The target is a DUF7734 domain-containing protein from Cyanophyceae.

Target sequence: MSAPIGFRLEKYGRKHPEEVLIVNLQKASGEPDTVLIYNGYSSSLMHSTIYDPDIPLITKEDQIISIDRLASPYDPVQPNYLQTGLTRQEMEQLLLQENI

Starting minibinder: QNPIDYRLIVFFAKNLVQLKGSSKKSIKNTFEFVRDQGLIDPELEFDDDVKDDGLDDVILLMFRSMLKMAKGNPKAYEMVLKAKEEFEKKIQ

Predicted starting complex, target first:
């Protein structure tokens, strides 16, 4: 049984502290969101959220539009993109290759 | 007014550790962004005349201000403090 995608992405971040992930998604409400993931920590850029590490920020009801891989540290003015526009399926293939 | 975004403050506290040795421009970009997001004191100003050997002190100022902002959430406060301690080990 695979873990929820949000936790798997956080595990990727812990394994790759040299990277930051940007997850562009649509909430079940229809609203867009952008989630940053670094070193196992997830944060929304568009919505203030309660800090509870037991509650995944990205839920199964969210639709992942794309994922970008960036070099750490995150620079909000000049992000250093390594790979852009990964689909959920492409990212899941990477996670499988990483045994995540 | 606006509630503190404790997830975002923890994210940027961890990001600050990796800013060690970054350019003045990169540090200023982060400083201004986290100030605009309410993660540090909105009245803090980046000193454009800071020299390269003073940049670690700028990052420490950001940590101290983030700790003040994080006081309302003990888990977030602890994480920011751990990040600050990690940074301090890098500058020894």
């Amino acid at each position: 049984m695979s873990a929820p995608i949000g936790f798997r992405l956080e595990k990727y971040g812990r394994k790759h502290p040299e990277e930051v992930l940007i997850v562009n998604l649509q909430k079940a409400s229809g609203e867009p969101d952008t989630v940053l993931i670094y070193n196992g920590y997830s944060s929304s850029l568009m919505h203030s959220t309660i800090y509870d590490p037991d509650i995944p920020l990205i839920t199964k009801e969210d639709q992942i539009i794309s994922i970008d891989r960036l070099a750490s540290p995150y620079d909000p003015v000049q992000p250093n993109y390594l790979q852009t526009g990964l689909t959920r399926q492409e990212m899941e293939q990477l996670l499988l290759q990483e045994n995540i | 007014q606006n509630p503190i975004d404790y997830r975002l403050i923890v994210f940027f506290a961890k990001n600050l550790v990796q800013l060690k040795g970054s350019s003045k421009k990169s540090i200023k970009n982060t400083f201004e962004f986290v100030r605009d997001q309410g993660l540090i004191d909105p009245e803090l100003e980046f000193d454009d005349d800071v020299k390269d050997d003073g940049l670690d002190d700028v990052i420490l100022l950001m940590f101290r201000s983030m700790l003040k902002m994080a006081k309302g959430n003990p888990k977030a406060y602890e994480m920011v403090l751990k990040a600050k301690e990690e940074f301090e080990k890098k500058i020894q």

None of these binders was made or assayed, and all structures and binding effects are predictions.

## Trial 1: Position 14

The mutation is K to M at position 14, in the binder's first helix, where the lysine lies against target Y38 and Y41. The variant ranks higher than the start and becomes the working design. M14 keeps both tyrosines and adds target N39. Methionine probably suits this aromatic patch because it offers a flexible, nonpolar chain with no charge to accommodate.

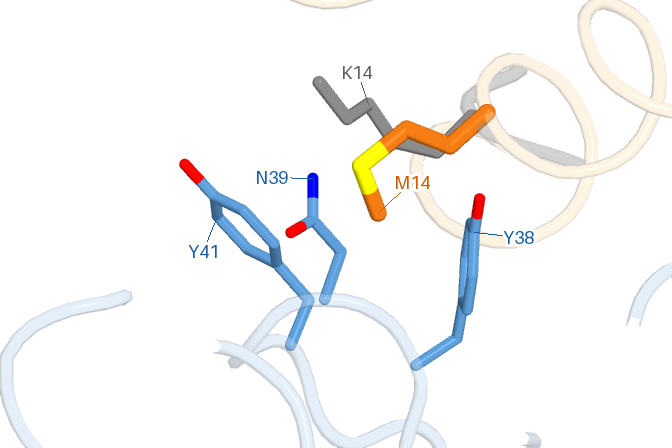
K to M at position 14 beside target Y38, N39 and Y41, with the old side chain gray, the new one orange and target residues blue. In every panel, a dashed line is a polar contact in that particular model; a bond that most other predictions lack is treated as absent in the text.

## Trial 2: Position 8

In the same helix, binder L8 hydrogen-bonds to target S43 through its backbone. L to D at position 8 brings a large predicted loss, so leucine stays. D8 also bonds to S43, but binder F11 loses target V20 and Y74. The likely cost is a partly buried carboxylate that unsettles nearby packing.

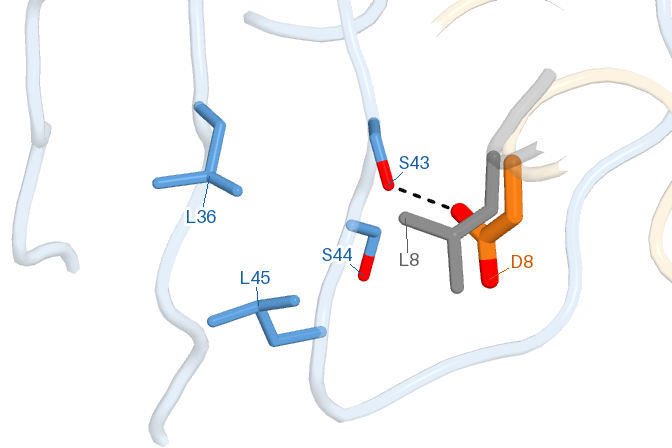
L to D at position 8, near target L36, S43, S44 and L45.

## Trial 3: Positions 7, 22, 26 and 29

This trial combines R to Q at position 7, S to F at 22, S to R at 26 and N to Y at 29. Binder R7 bonds to the backbone of target S42, D52 and I55, and N29 to target D75, while S22 and S26 only graze target P73 and D75, respectively.

The calculation strongly disfavors the set, and it is dropped. The variant cannot be placed reliably on the target, so its contacts are unknown. Removing the R7 and N29 hydrogen bonds is a plausible cause, though no mutation is isolated.

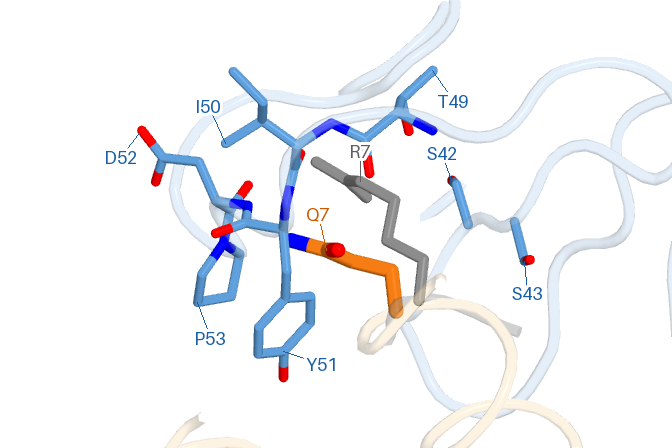
R to Q at position 7, superimposed on the earlier design's pose, with target S42, S43 and T49 through P53.

## Trial 4: Position 30

T to V at position 30 alters a second-helix residue that just brushes target Y74 and P76. The predicted gain is large, and valine is carried forward. V30 still makes only glancing contact, but hydrogen bonds appear from binder S26 to target D75 and from binder R7 to the backbone of target I50. Replacing a hydroxyl with a methyl may help the helices settle, though V30's own contacts hardly explain so large an effect.

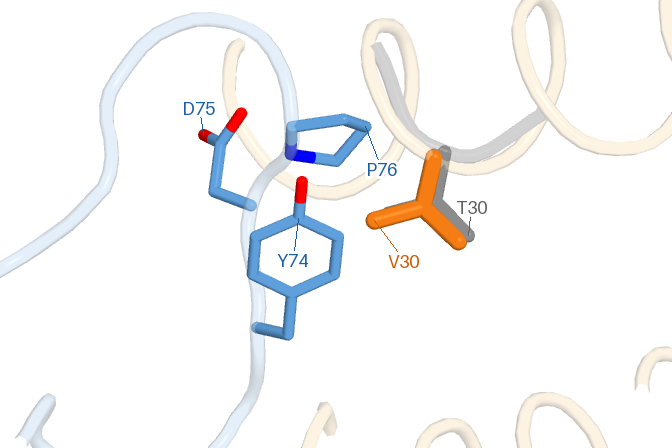
T to V at position 30, beside target Y74, D75 and P76.

## Trial 5: Position 15

Binder N15, in the first helix, rests on target P73 and Y74 and bonds to the Y74 backbone. With N to S at position 15, the design ranks lower, and asparagine is retained. S15 only skims these residues, and binder F11 loses target V20 and Y74. Serine is probably too short to reach the backbone partner.

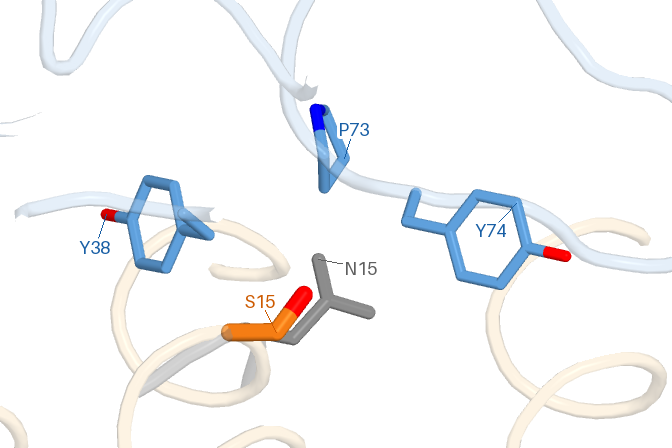
N to S at position 15, with target Y38, P73 and Y74.

## Trial 6: Position 29

N to S at position 29 shortens a second-helix side chain that bonds to target D75 and lies against both D75 and V77. It ranks far lower and is set aside. S29 holds only the V77 contact. With no other contacts changing, the lost grip on D75 is the likely reason.

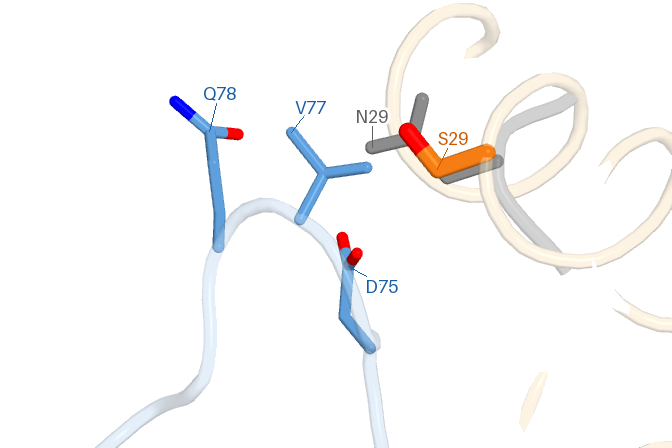
N to S at position 29, near target D75, V77 and Q78.

## Trial 7: Position 73

Binder N73 sits in a loop at the fringe of target Y51. N to Y at position 73 leaves the ranking essentially unchanged, and the working design keeps asparagine. Y73 lies against target Y51 and bonds to its backbone, but binder A76 loses its contact with that residue. The two effects may cancel.

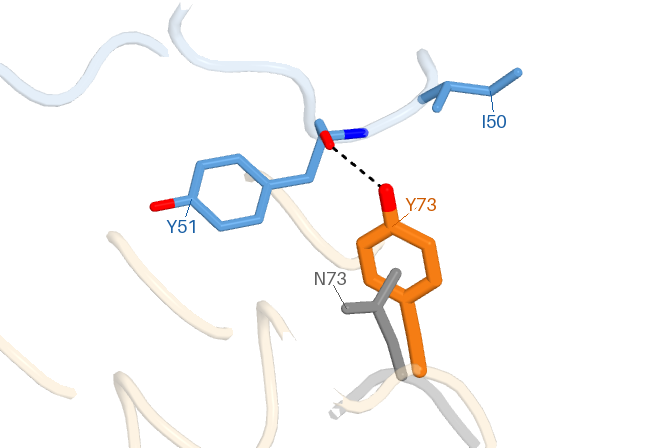
N to Y at position 73, beside target I50 and Y51.

## Trial 8: Position 5

D to N at position 5 changes a loop residue, just before the first helix, that touches target S48. The calculation favors it, and it is kept. N5 retains S48 and adds a hydrogen bond to the backbone of target S44, while binder L8 trades its bond to target S43 for contact with L45. An amide can donate a hydrogen bond where a carboxylate cannot, which may explain the preference.

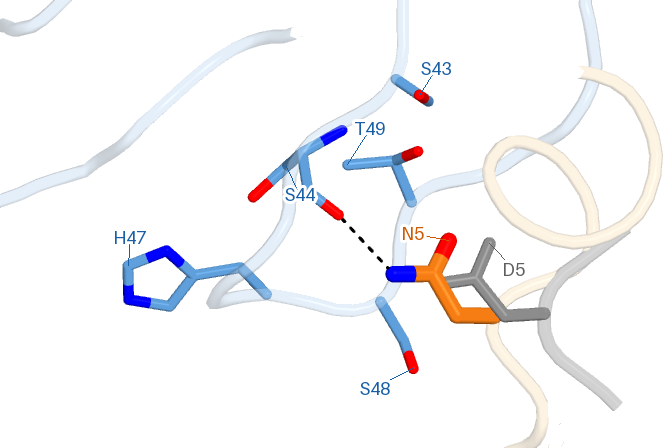
D to N at position 5, with target S43, S44, H47, S48 and T49.

## Trial 9: Position 37

In the second helix, binder Q37 scarcely reaches target L45. Q to K at position 37 gives a predicted gain and joins the working design. K37 bonds to the L45 backbone, although binder L8 loses contact with target S43. Lysine's extra reach probably brings a donor within range of the backbone carbonyl.

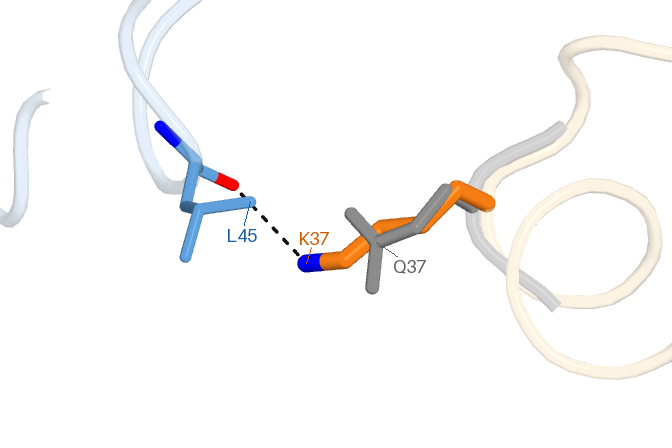
Q to K at position 37, next to target L45.

## Trial 10: Positions 10, 15, 30 and 76

Here V to L at position 10 comes with N to M at 15, V to Y at 30 and A to L at 76. Binder V10 and A76 both touch target Y51, N15 bonds to the target Y74 backbone, and V30 grazes target Y74 through P76. The combination ranks lower and is not adopted.

L10 shifts to target Y41, L76 stays on Y51, M15 spreads over target V20, Y38, P73 and Y74, and Y30 takes over bonding to the Y74 backbone. However, binder S26 and N29 both lose their bonds to target D75. The added bulk may cost more in polar contacts than it returns in packing, but no single mutation can be blamed.

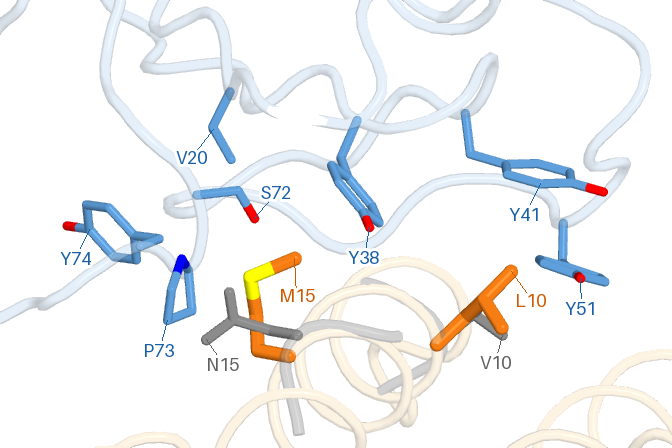
N to M at position 15 and V to L at position 10, among target V20, Y38, Y41, Y51, P73 and Y74.

## Trial 11: Position 5

N to L at position 5 replaces the amide that bonds to the target S44 backbone and touches S48. The variant is predicted to bind worse, so N5 remains. L5 finds no lasting partner, and binder L8 gives up target L45 while regaining its bond to S43. Like aspartate, leucine has no side-chain donor, which supports the idea that this site rewards one.

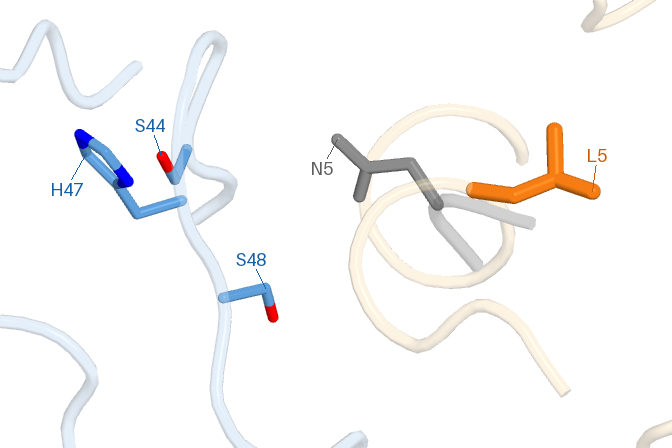
N to L at position 5, near target S44, H47 and S48.

## Trial 12: Positions 19, 32, 43 and 66

The mutations are L to M at position 19, E to D at 32, E to N at 43 and M to F at 66. Binder L19 contacts target P73 from the first helix, and the others have no consistent target contact. The set is favored by the calculation, and all four are carried forward.

M19 still lies on P73, and the rest still have no regular partner on the target, so the contacts do not explain the result. An effect within the binder's own fold is possible, but the credit cannot be divided.

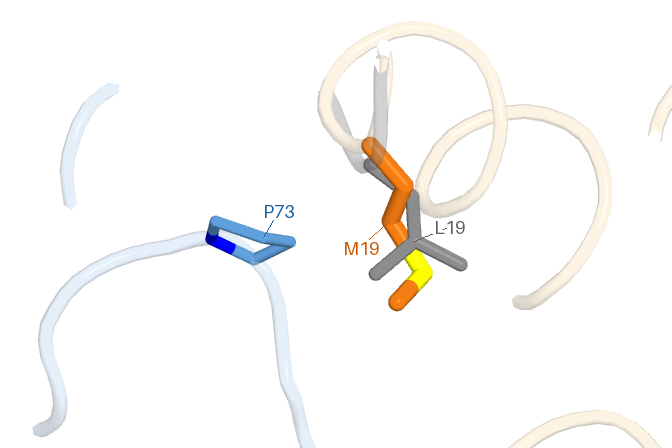
L to M at position 19, beside target P73.

## Trial 13: Positions 6, 7, 19 and 33

This variant carries Y to W at position 6, R to Q at 7, M to F at 19 and F to M at 33. Beforehand, binder Y6 touches target Y51, M19 touches P73, and F33 spans L45 and P76, while R7 bonds to target T49 and the backbone of S42, D52 and I55. The predicted loss is large, and the working design stands.

W6 slips off the target, M33 loses target L45, and F19 adds target Y74 and D75. Q7 bonds to target T49 and the I50 backbone but misses the backbone partners that arginine held. Both variants containing Q7 rank far lower, suggesting that glutamine cannot replace the long, charged arginine, though neither tests it alone.

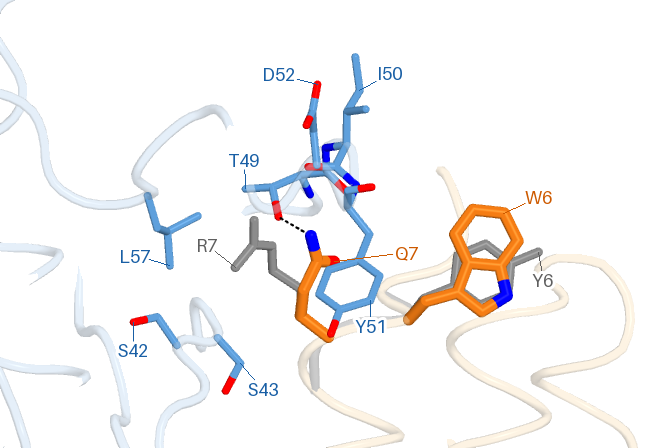
R to Q at position 7 and Y to W at position 6, with target S42, T49, I50, Y51 and D52.

## Trial 14: Positions 5, 11, 22 and 75

N to L at position 5 is combined with F to L at 11, S to M at 22 and K to W at 75. Binder N5 bonds to the target S44 backbone, F11 nestles among target V20, L36, Y38 and Y74, and S22 brushes target P73. K75, in the fourth helix, touches target Y51 and P53 and forms a salt bridge with D54. The variant ranks far lower and is discarded.

L5 lacks the S44 bond, L11 no longer reaches V20 or Y74, and W75 lies on target Y41 and Y51 without the salt bridge. M22 settles against P73, but binder R7 loses its bonds to target D52 and I55. Several losses probably add up, and only the position 5 mutation has been shown to rank lower alone.

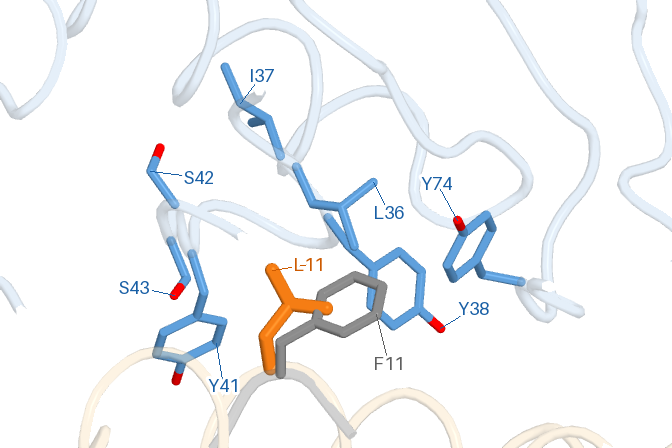
F to L at position 11, among target L36, Y38, S42 and Y74.

## Trial 15: Position 12

Binder F12, in the first helix, leans on target Y74. F to I at position 12 is strongly disfavored by the calculation, and phenylalanine stays. I12 makes no sustained target contact, and binder Y6, F11 and M14 lose target Y51, V20 and N39, respectively. The ring probably both reaches Y74 and helps seat the helix in a way that a shorter, branched side chain cannot.

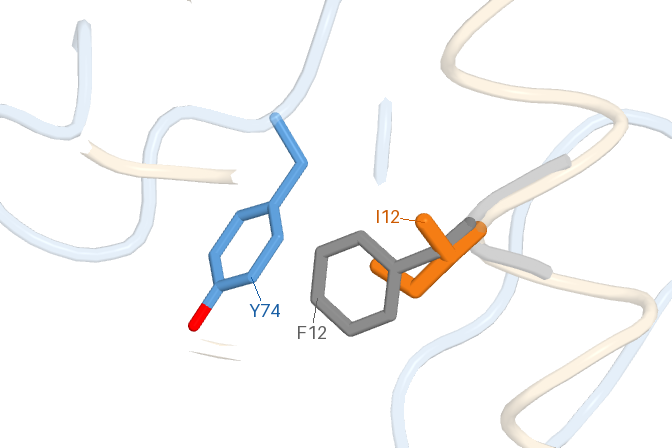
F to I at position 12, next to target Y74.

## Trial 16: Position 15

N to S at position 15 is now applied to the updated working design, where N15 still touches target P73 and bonds to the Y74 backbone. The result is a predicted loss, and the mutation is left out. S15 again lacks that bond, while binder M14, Q18 and S26 lose their contacts with target N39, P73 and D75, respectively. These side effects differ from those in trial 5, pointing to serine's short reach as the likely common cause.

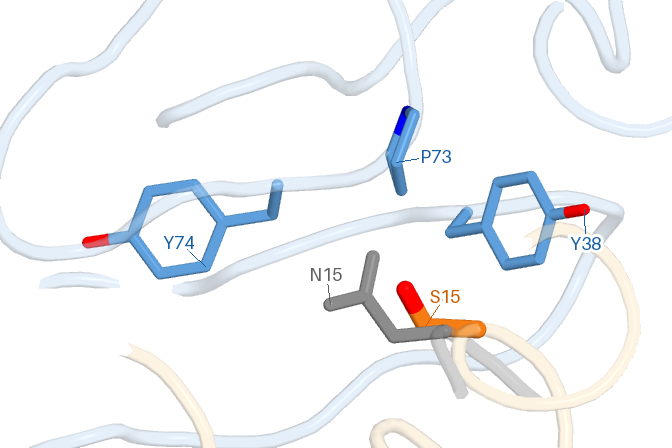
N to S at position 15, beside target Y38, P73 and Y74.

## What the predictions favor

The best design overall comes from trial 12 and ranks far higher than the start, with a confidently predicted interface. It carries N5, M14, M19, V30, D32, K37, N43 and F66.

Final sequence: QNPINYRLIVFFAMNLVQMKGSSKKSIKNVFDFVRDKGLIDPNLEFDDDVKDDGLDDVILLMFRSFLKMAKGNPKAYEMVLKAKEEFEKKIQ

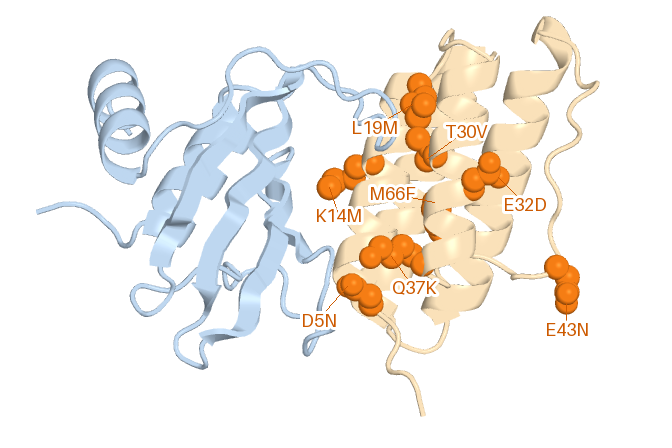
The whole final complex, with the target pale blue, the binder pale orange and side chains that differ from the start as orange spheres.

The predictions favor a first helix that meets the target's tyrosines with aromatic and nonpolar side chains. Single mutations support phenylalanine at binder position 12, against target Y74, and methionine at 14, against target Y38 and Y41. Binder Y6, F11 and the second helix's F33 extend the packing, though they are changed only in combinations.

Around this packing, the calculation prefers donors that reach the target's backbone: binder N5 to target S44, N15 to Y74, K37 to L45 and, on less direct evidence, R7 to S42, D52 and I55. Near target D75, it favors asparagine at binder position 29 and valine over threonine at 30.

The predictions argue against aspartate at binder position 8, leucine at 5, isoleucine at 12 and serine at 15 or 29. They also suggest avoiding extra bulk that comes at the expense of existing hydrogen bonds.